Engineer: The target is a bacterial MarR-type helix-turn-helix protein: MKSSDWRVFVYLSHHQNSTLAPICEFYQMDKAILSRVVSKLAKLEYIEFLKADDKREKIITLSAKGKEIFFDANVCIRKYEKEILDILDEQDQEVLLKLLDYINEKI

The starting nanobody is: QVQLAESGGGLVQPGGSLRLSCSASGGTSFFYISGWYRQAPGKQRELVASIRGGSSGKTNYADSVKGRFTISRDNVEKRVYLEMNNLKPEDTAVYYCNALRLFGLYWGQGTQVTVSS

Predicted starting complex, target first:
Amino acid sequence: MKSSDWRVFVYLSHHQNSTLAPICEFYQMDKAILSRVVSKLAKLEYIEFLKADDKREKIITLSAKGKEIFFDANVCIRKYEKEILDILDEQDQEVLLKLLDYINEKI
Amino acid sequence: QVQLAESGGGLVQPGGSLRLSCSASGGTSFFYISGWYRQAPGKQRELVASIRGGSSGKTNYADSVKGRFTISRDNVEKRVYLEMNNLKPEDTAVYYCNALRLFGLYWGQGTQVTVSS
Repeated sequence: MKSSDWRVFVYLSHHQNSTLAPICEFYQMDKAILSRVVSKLAKLEYIEFLKADDKREKIITLSAKGKEIFFDANVCIRKYEKEILDILDEQDQEVLLKLLDYINEKI
Repeated sequence: QVQLAESGGGLVQPGGSLRLSCSASGGTSFFYISGWYRQAPGKQRELVASIRGGSSGKTNYADSVKGRFTISRDNVEKRVYLEMNNLKPEDTAVYYCNALRLFGLYWGQGTQVTVSS
């Protein structure tokens, strides 16, 4: 699972239903990249398209299968990151988060 | 295991104020992004406010709550707060604390806020 795939999962778990534009804005993500990710996840049946016949813009949401995959992956990710981060004391965790925030601001 | 817990919800009259609090148990520390979301009956869940971890502390607010709501974080108490002022009936919803540690997502159970005369 690539980072861009996970971003889409996280966004849809928070916001439930969405068109592509808000997701692009939220992550400052290239629209072509997002469209390709959505297409891939839809082929895997992790994303469903909802109505909007008259607007041509499709609303996406996590399918039941997508919700299960998200839940299972999130459990695993939380377990592994806990093991890694809990080695660091509170001060070192703050430093790590500061560096990640700085890097994300520059991207 | 890290669990998020919300508190501070309740019933309040229009124009009133509430302060929501979110704490993390079973672990510690700062999350990369913490936020408050809400979901009214029959409505899609929406972002209310978010705050980044680290020294930046960058905040973001939904347009509907700007100027009325304030998100903050207390690094000593390890809590994230949502101060809600000048509450309106439209603010009635279940409010959820959410947090992204690095890549793992955590949710609270939600706390009901009802604004009614």

How does it sit?

Analyst: Its CDR3 lies against target E81, L85, R78 and N74, with several backbone hydrogen bonds to E81. CDR1 meets target Q93, E94, L97 and N104, and the framework rests on target H14 and H15. Numbering runs sequentially along each chain, with no antibody scheme. Every structure and outcome here is computed, and nothing is measured.

Engineer: Does predicted binding survive L102D intact?

Analyst: No, it is predicted to weaken sharply. In CDR3, L102 leans on target L85 while its backbone bonds to E81. The variant has no reliable pose, plausibly because aspartate removes a hydrophobic contact and puts negative charge beside that glutamate.

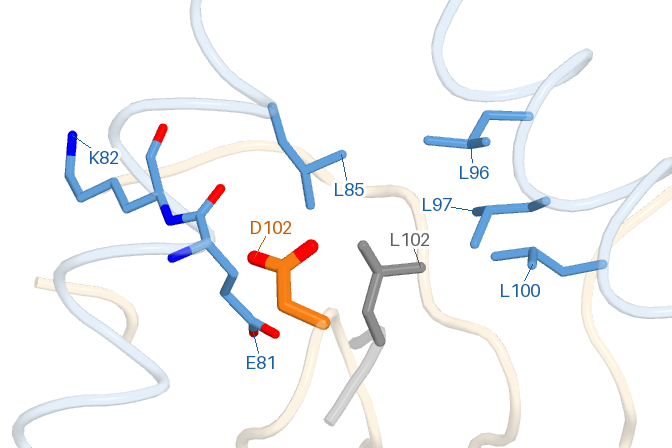
L102D is overlaid on the parent pose near target E81 and L85, with the old side chain gray, the new orange and the target residues blue. Throughout, dashed lines are the polar contacts of just the one model drawn; the text goes by what most predictions agree on, which may be fewer bonds.

Engineer: What's L105S likely to do to binding?

Analyst: Likely nothing. This CDR3 leucine touches target H14 and F70. Serine trades that packing for a hydrogen bond to H14, which may compensate, and keeps the backbone bond to N74. The parent sequence, meaning the best so far, stays.

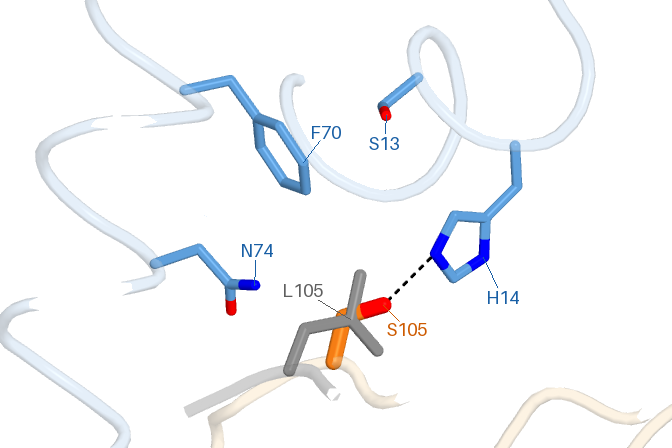
L105S is shown with target H14, F70 and N74.

Engineer: Is the R52N variant predicted to bind weaker than the parent sequence, or stronger?

Analyst: Probably neither; roughly equal. In CDR2, R52 only grazes target D101 and N104. Asparagine bonds to target H15 and meets F26 in a shifted pose, but some CDR1 contacts go. The swap isn't kept.

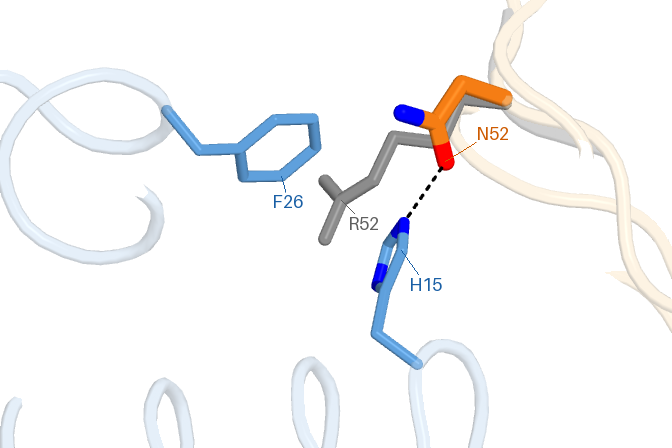
R52N is shown near target H15 and F26, with the old binder overlaid on the new pose.

Engineer: Does modelled binding survive T28S, I33V, G104F and L105S together?

Analyst: Yes, intact in the prediction, though none carries forward. Binder F104 adds packing against target N74, I77 and R78, while the pose shifts and position 105 loses steady contact. The two CDR1 positions have little contact before or after.

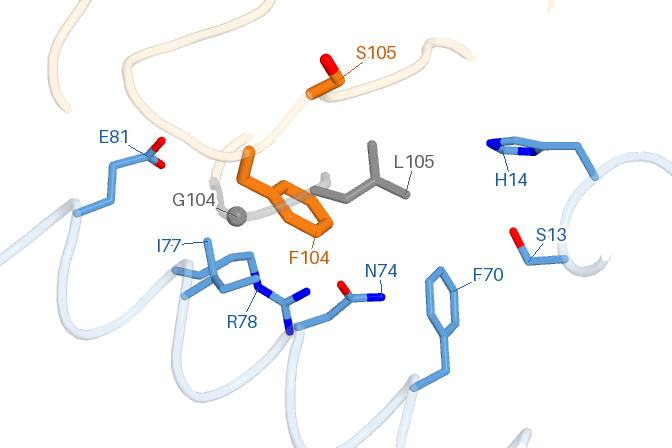
G104F and L105S are shown with target H14, N74, I77 and R78.

Engineer: What's L105A likely to do?

Analyst: Likely nothing, so leucine stays. Alanine gives up target H14 but still reaches F70 and keeps the backbone bond to N74. A large side chain seems unnecessary here in this pose.

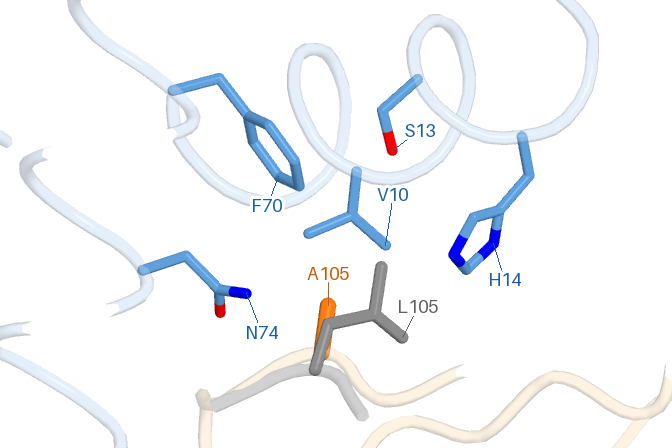
L105A is shown with target H14, F70 and N74.

Engineer: Would the Y106L variant be expected to bind weaker or stronger?

Analyst: Weaker, most likely. This CDR3 tyrosine lies against target R78 and hydrogen-bonds to E81. Leucine's side chain cannot make that bond, which may matter in this parent sequence, but its placement is uncertain.

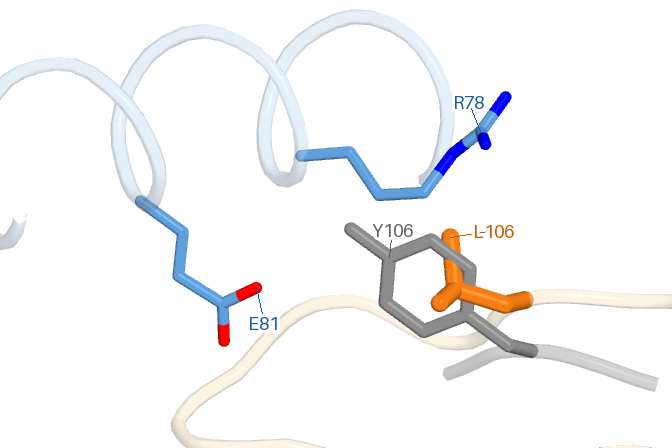
Y106L is shown with target R78 and E81.

Engineer: Does predicted binding survive Y106D intact?

Analyst: No, it is expected to weaken, and no dependable pose emerges. Aspartate could in principle pair with target R78, but it lacks the ring and may repel E81.

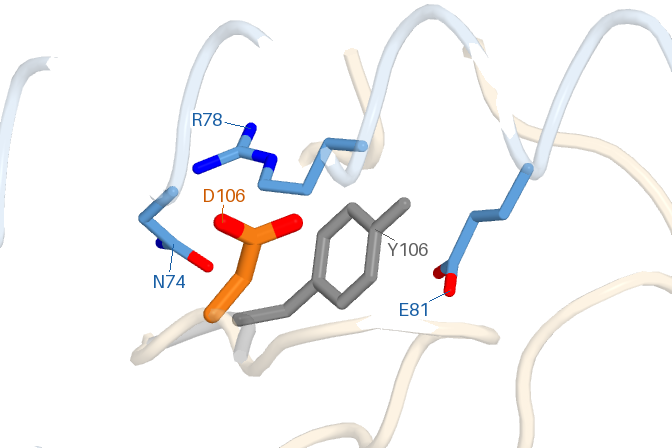
Y106D is overlaid on the parent pose near target R78 and E81.

Engineer: What's G53Y likely to do?

Analyst: Likely nothing. The CDR2 glycine just brushes target D101, whereas tyrosine bonds to E94 and rests against L97. The contacts don't explain why this brings no gain, and the swap is dropped.

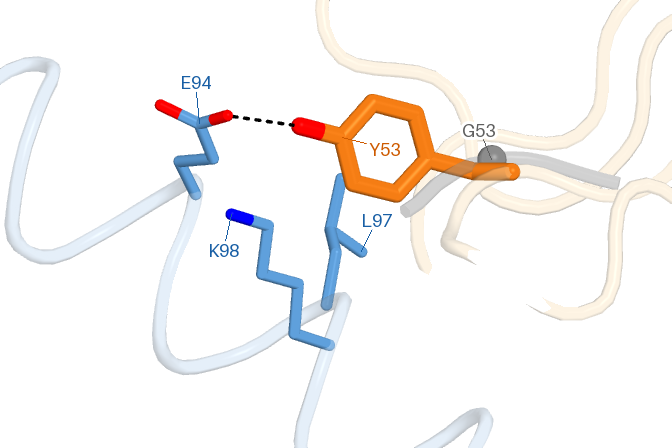
G53Y is shown with target E94, L97 and K98.

Engineer: Is the Y32S variant predicted to bind weaker or stronger?

Analyst: Probably neither, so tyrosine stays. In CDR1, serine loses the hydrogen bond to target N104 and touches D101 instead. Binder F30 picks up target K98 and D101, perhaps offsetting the loss.

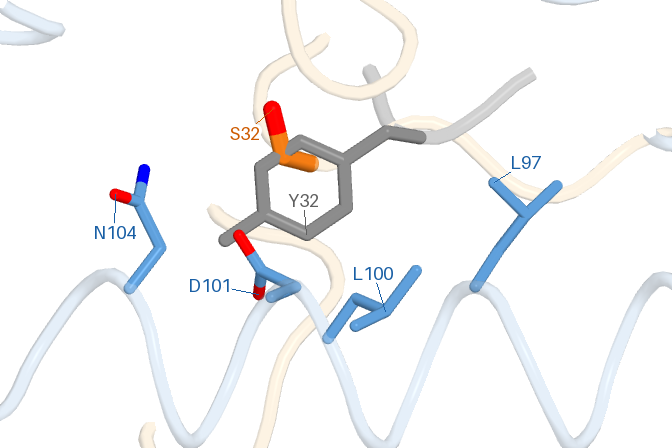
Y32S is shown with target D101 and N104.

Engineer: Does modelled binding survive a round combining S29L, S55R, L102P and Y106W?

Analyst: No, predicted binding weakens, with no trustworthy pose. Binder S29 bonds to target Q93, S55 skims K98, and L102 and Y106 both bond to E81. Proline lacks a backbone NH to donate, making it a suspect, but the swaps can't be separated.

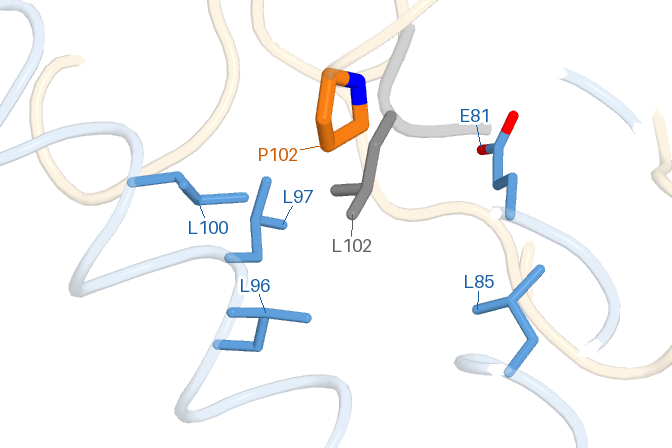
L102P is shown with target E81 and L85.

Engineer: What's G104N likely to do?

Analyst: It is predicted to enhance binding, and this becomes the parent sequence. Asparagine keeps glycine's backbone bond to target E81 and adds a hydrogen bond to N74, while binder L105 loses its own bond there. Pairing the two amides may explain the gain. Binder L102 also moves its packing from target L85 to E81, and binder F30 takes up L85.

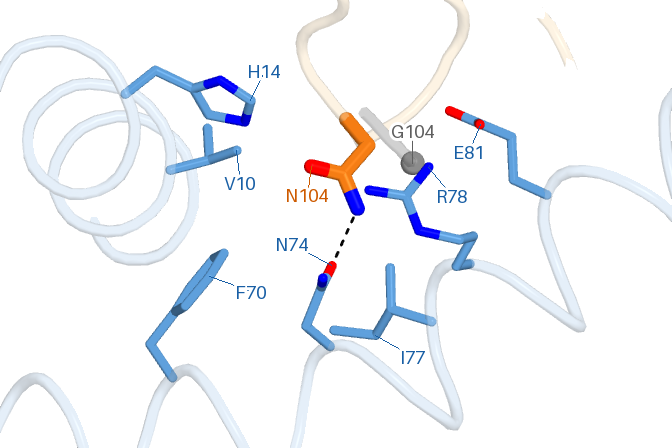
G104N is shown with target N74, I77, R78 and E81.

Engineer: Would the L102E variant be expected to bind weaker or stronger?

Analyst: Much weaker, most likely. The leucine now sits against target E81 and I84, and the variant can't be placed with confidence. As with aspartate, an acid seems ill suited to a partly hydrophobic site beside E81.

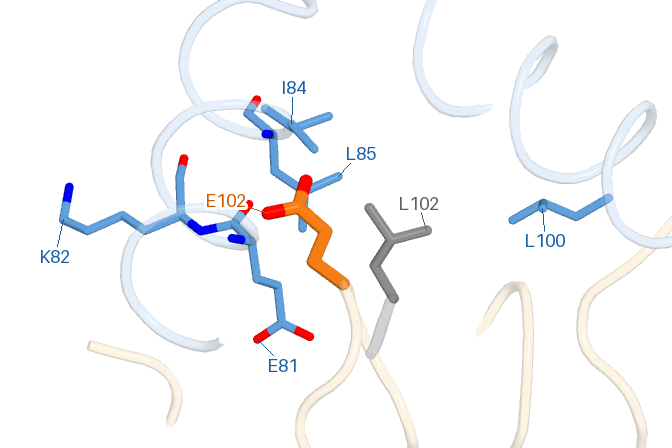
L102E is overlaid on the parent pose near target E81, I84 and L85.

Engineer: Does computed binding survive G35R, L100V, L105I and Y106S intact?

Analyst: No, it falls steeply in the prediction, leaving the pose unresolved. In the parent sequence, L100 touches target Y27, L105 meets V10, H14 and F26, and Y106 bonds to R78 and E81. Binder G35 has no steady target contact, though arginine there might crowd its neighbours. No single swap can be blamed.

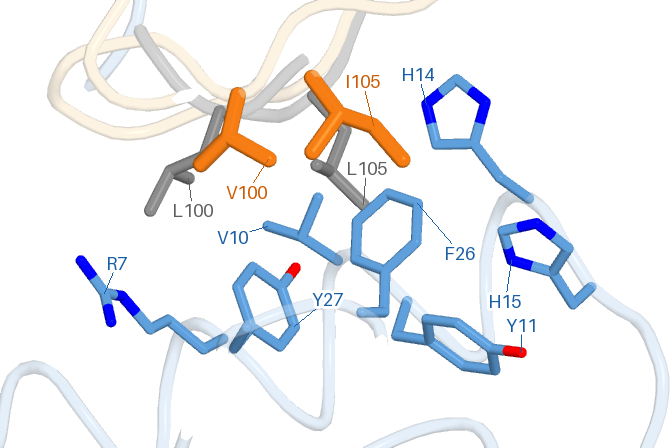
L105I and L100V are shown with target V10, H14, F26 and Y27.

Engineer: What's R101D likely to do?

Analyst: It is expected to diminish binding greatly. This CDR3 arginine lies along target E81 and L85. The variant gives no credible pose, and reversing the charge beside E81 is a reasonable explanation.

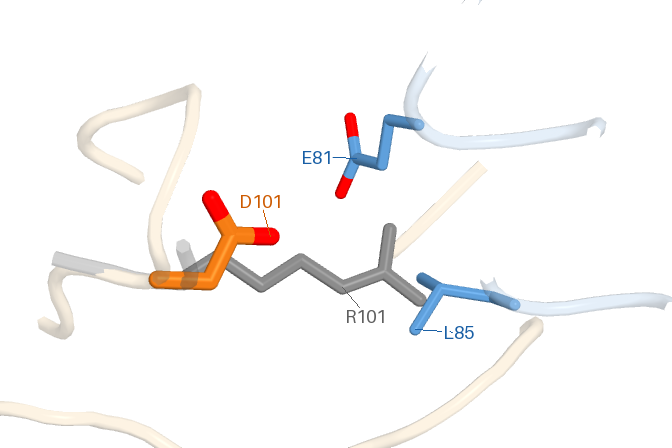
R101D is shown with target E81 and L85.

Engineer: Is the R52K variant predicted to bind weaker or stronger?

Analyst: Stronger, most likely, and it is kept. Lysine retains arginine's contact with target Q28, though not its salt bridge to D101 in this round. Nearby, binder S50 gains hydrogen bonds to target Q28 and the F26 backbone, so the slimmer side chain may let CDR2 settle better.

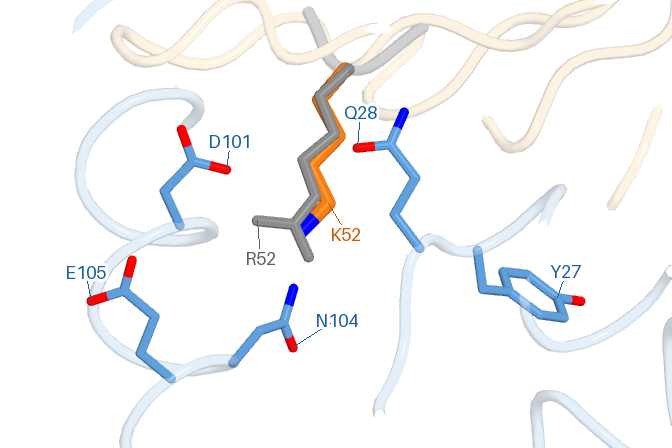
R52K is shown with target Q28 and D101.

Engineer: Does modelled binding survive N98K intact?

Analyst: No, it is predicted to weaken severely. At the base of CDR3, N98 only lightly touches target H15 and F26. A long, charged lysine may not fit there, but without a reliable pose that remains a guess.

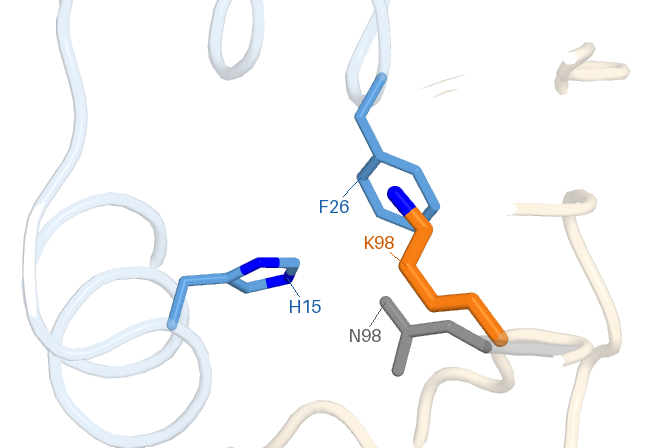
N98K is overlaid on the parent pose near target H15 and F26.

Engineer: What are I33V, S34L, G53S and L100E likely to do together?

Analyst: They are predicted to enhance binding, and all four join the parent sequence. Binder E100 keeps leucine's contact with target Y27 and adds a salt bridge to R7. Binder S53 settles against target L97, V33 keeps F26 but loses Y27, and position 34 still just grazes F26. Binder N98 also gains a bond to target H15. The charge pair is an appealing explanation, but no variant isolates it.

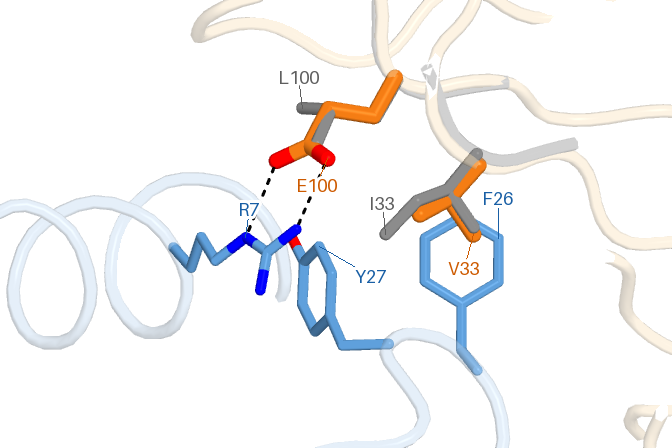
L100E and I33V are shown with target R7, F26 and Y27.

Engineer: Would a variant with R101H, L102E, F103Y and N104R be expected to bind weaker or stronger?

Analyst: Far weaker, most likely, with no convincing pose. All four parent residues contact target E81, and binder N104 also bonds to target N74. L102E is damaging alone in an earlier round and could suffice, so the others can't be judged.

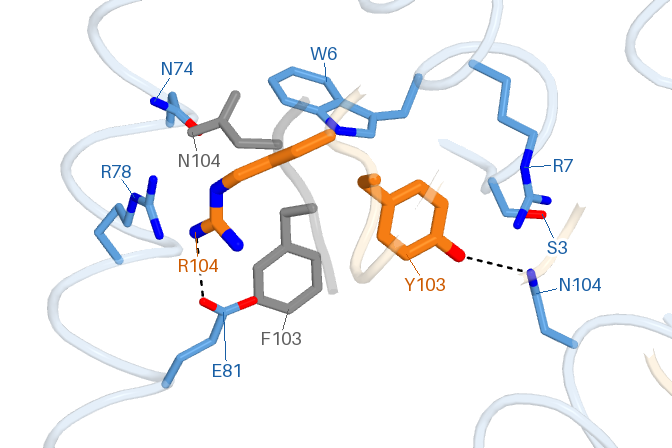
F103Y and N104R are shown with target W6, N74, R78 and E81.

Engineer: Does computed binding survive Y106V intact?

Analyst: Yes, intact by prediction, though tyrosine is retained. Valine makes no steady contact, giving up the bond and packing with target E81. Given the earlier losses with leucine and aspartate, this parent sequence may depend less on position 106.

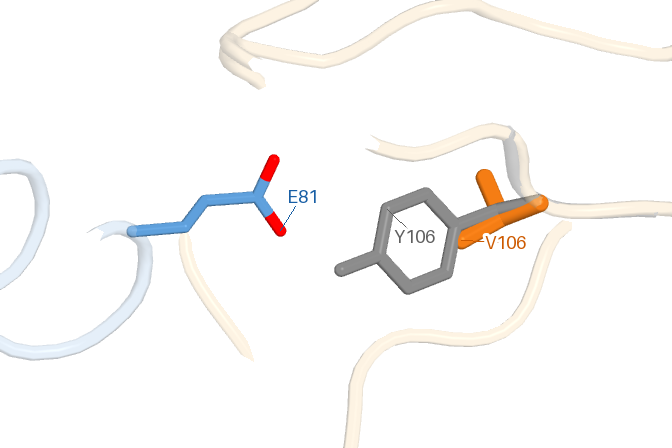
Y106V is shown with target E81.

Engineer: Which design comes out best overall?

Analyst: The one carrying I33V, S34L, R52K, G53S, L100E and G104N. It is predicted to bind far better than the start, with moderate confidence in its interface: QVQLAESGGGLVQPGGSLRLSCSASGGTSFFYVLGWYRQAPGKQRELVASIKSGSSGKTNYADSVKGRFTISRDNVEKRVYLEMNNLKPEDTAVYYCNAERLFNLYWGQGTQVTVSS

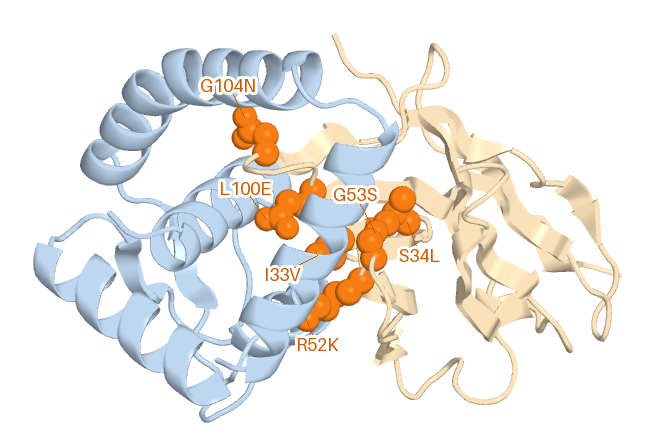
The final complex shows the target in pale blue and the binder in pale orange, with side chains changed from the start as orange spheres.

Engineer: What does this target want from a binder?

Analyst: The predictions favor a CDR3 whose backbone at 102 to 104 hydrogen-bonds to target E81. Around that anchor they favor binder arginine at 101, hydrophobic leucine at 102, and asparagine at 104 to reach target N74, with binder F103 against target I77 and I84. Binder glutamate at 100 pairs with target R7, although its support comes from a combined round.

Outside CDR3, binder aromatics F30 and Y32 cover the leucine-rich patch around target L97, and lysine is preferred at binder 52, meeting target Q28 and D101 in the final model. Binder 105 tolerates small residues in the starting pose, while tolerance at 106 seems to depend on context.

The predictions argue against acids at binder 101 and 102, beside target E81, and against lysine at binder 98. Added aromatic contact at binder 53, or at 104 alongside other swaps, brings no predicted gain.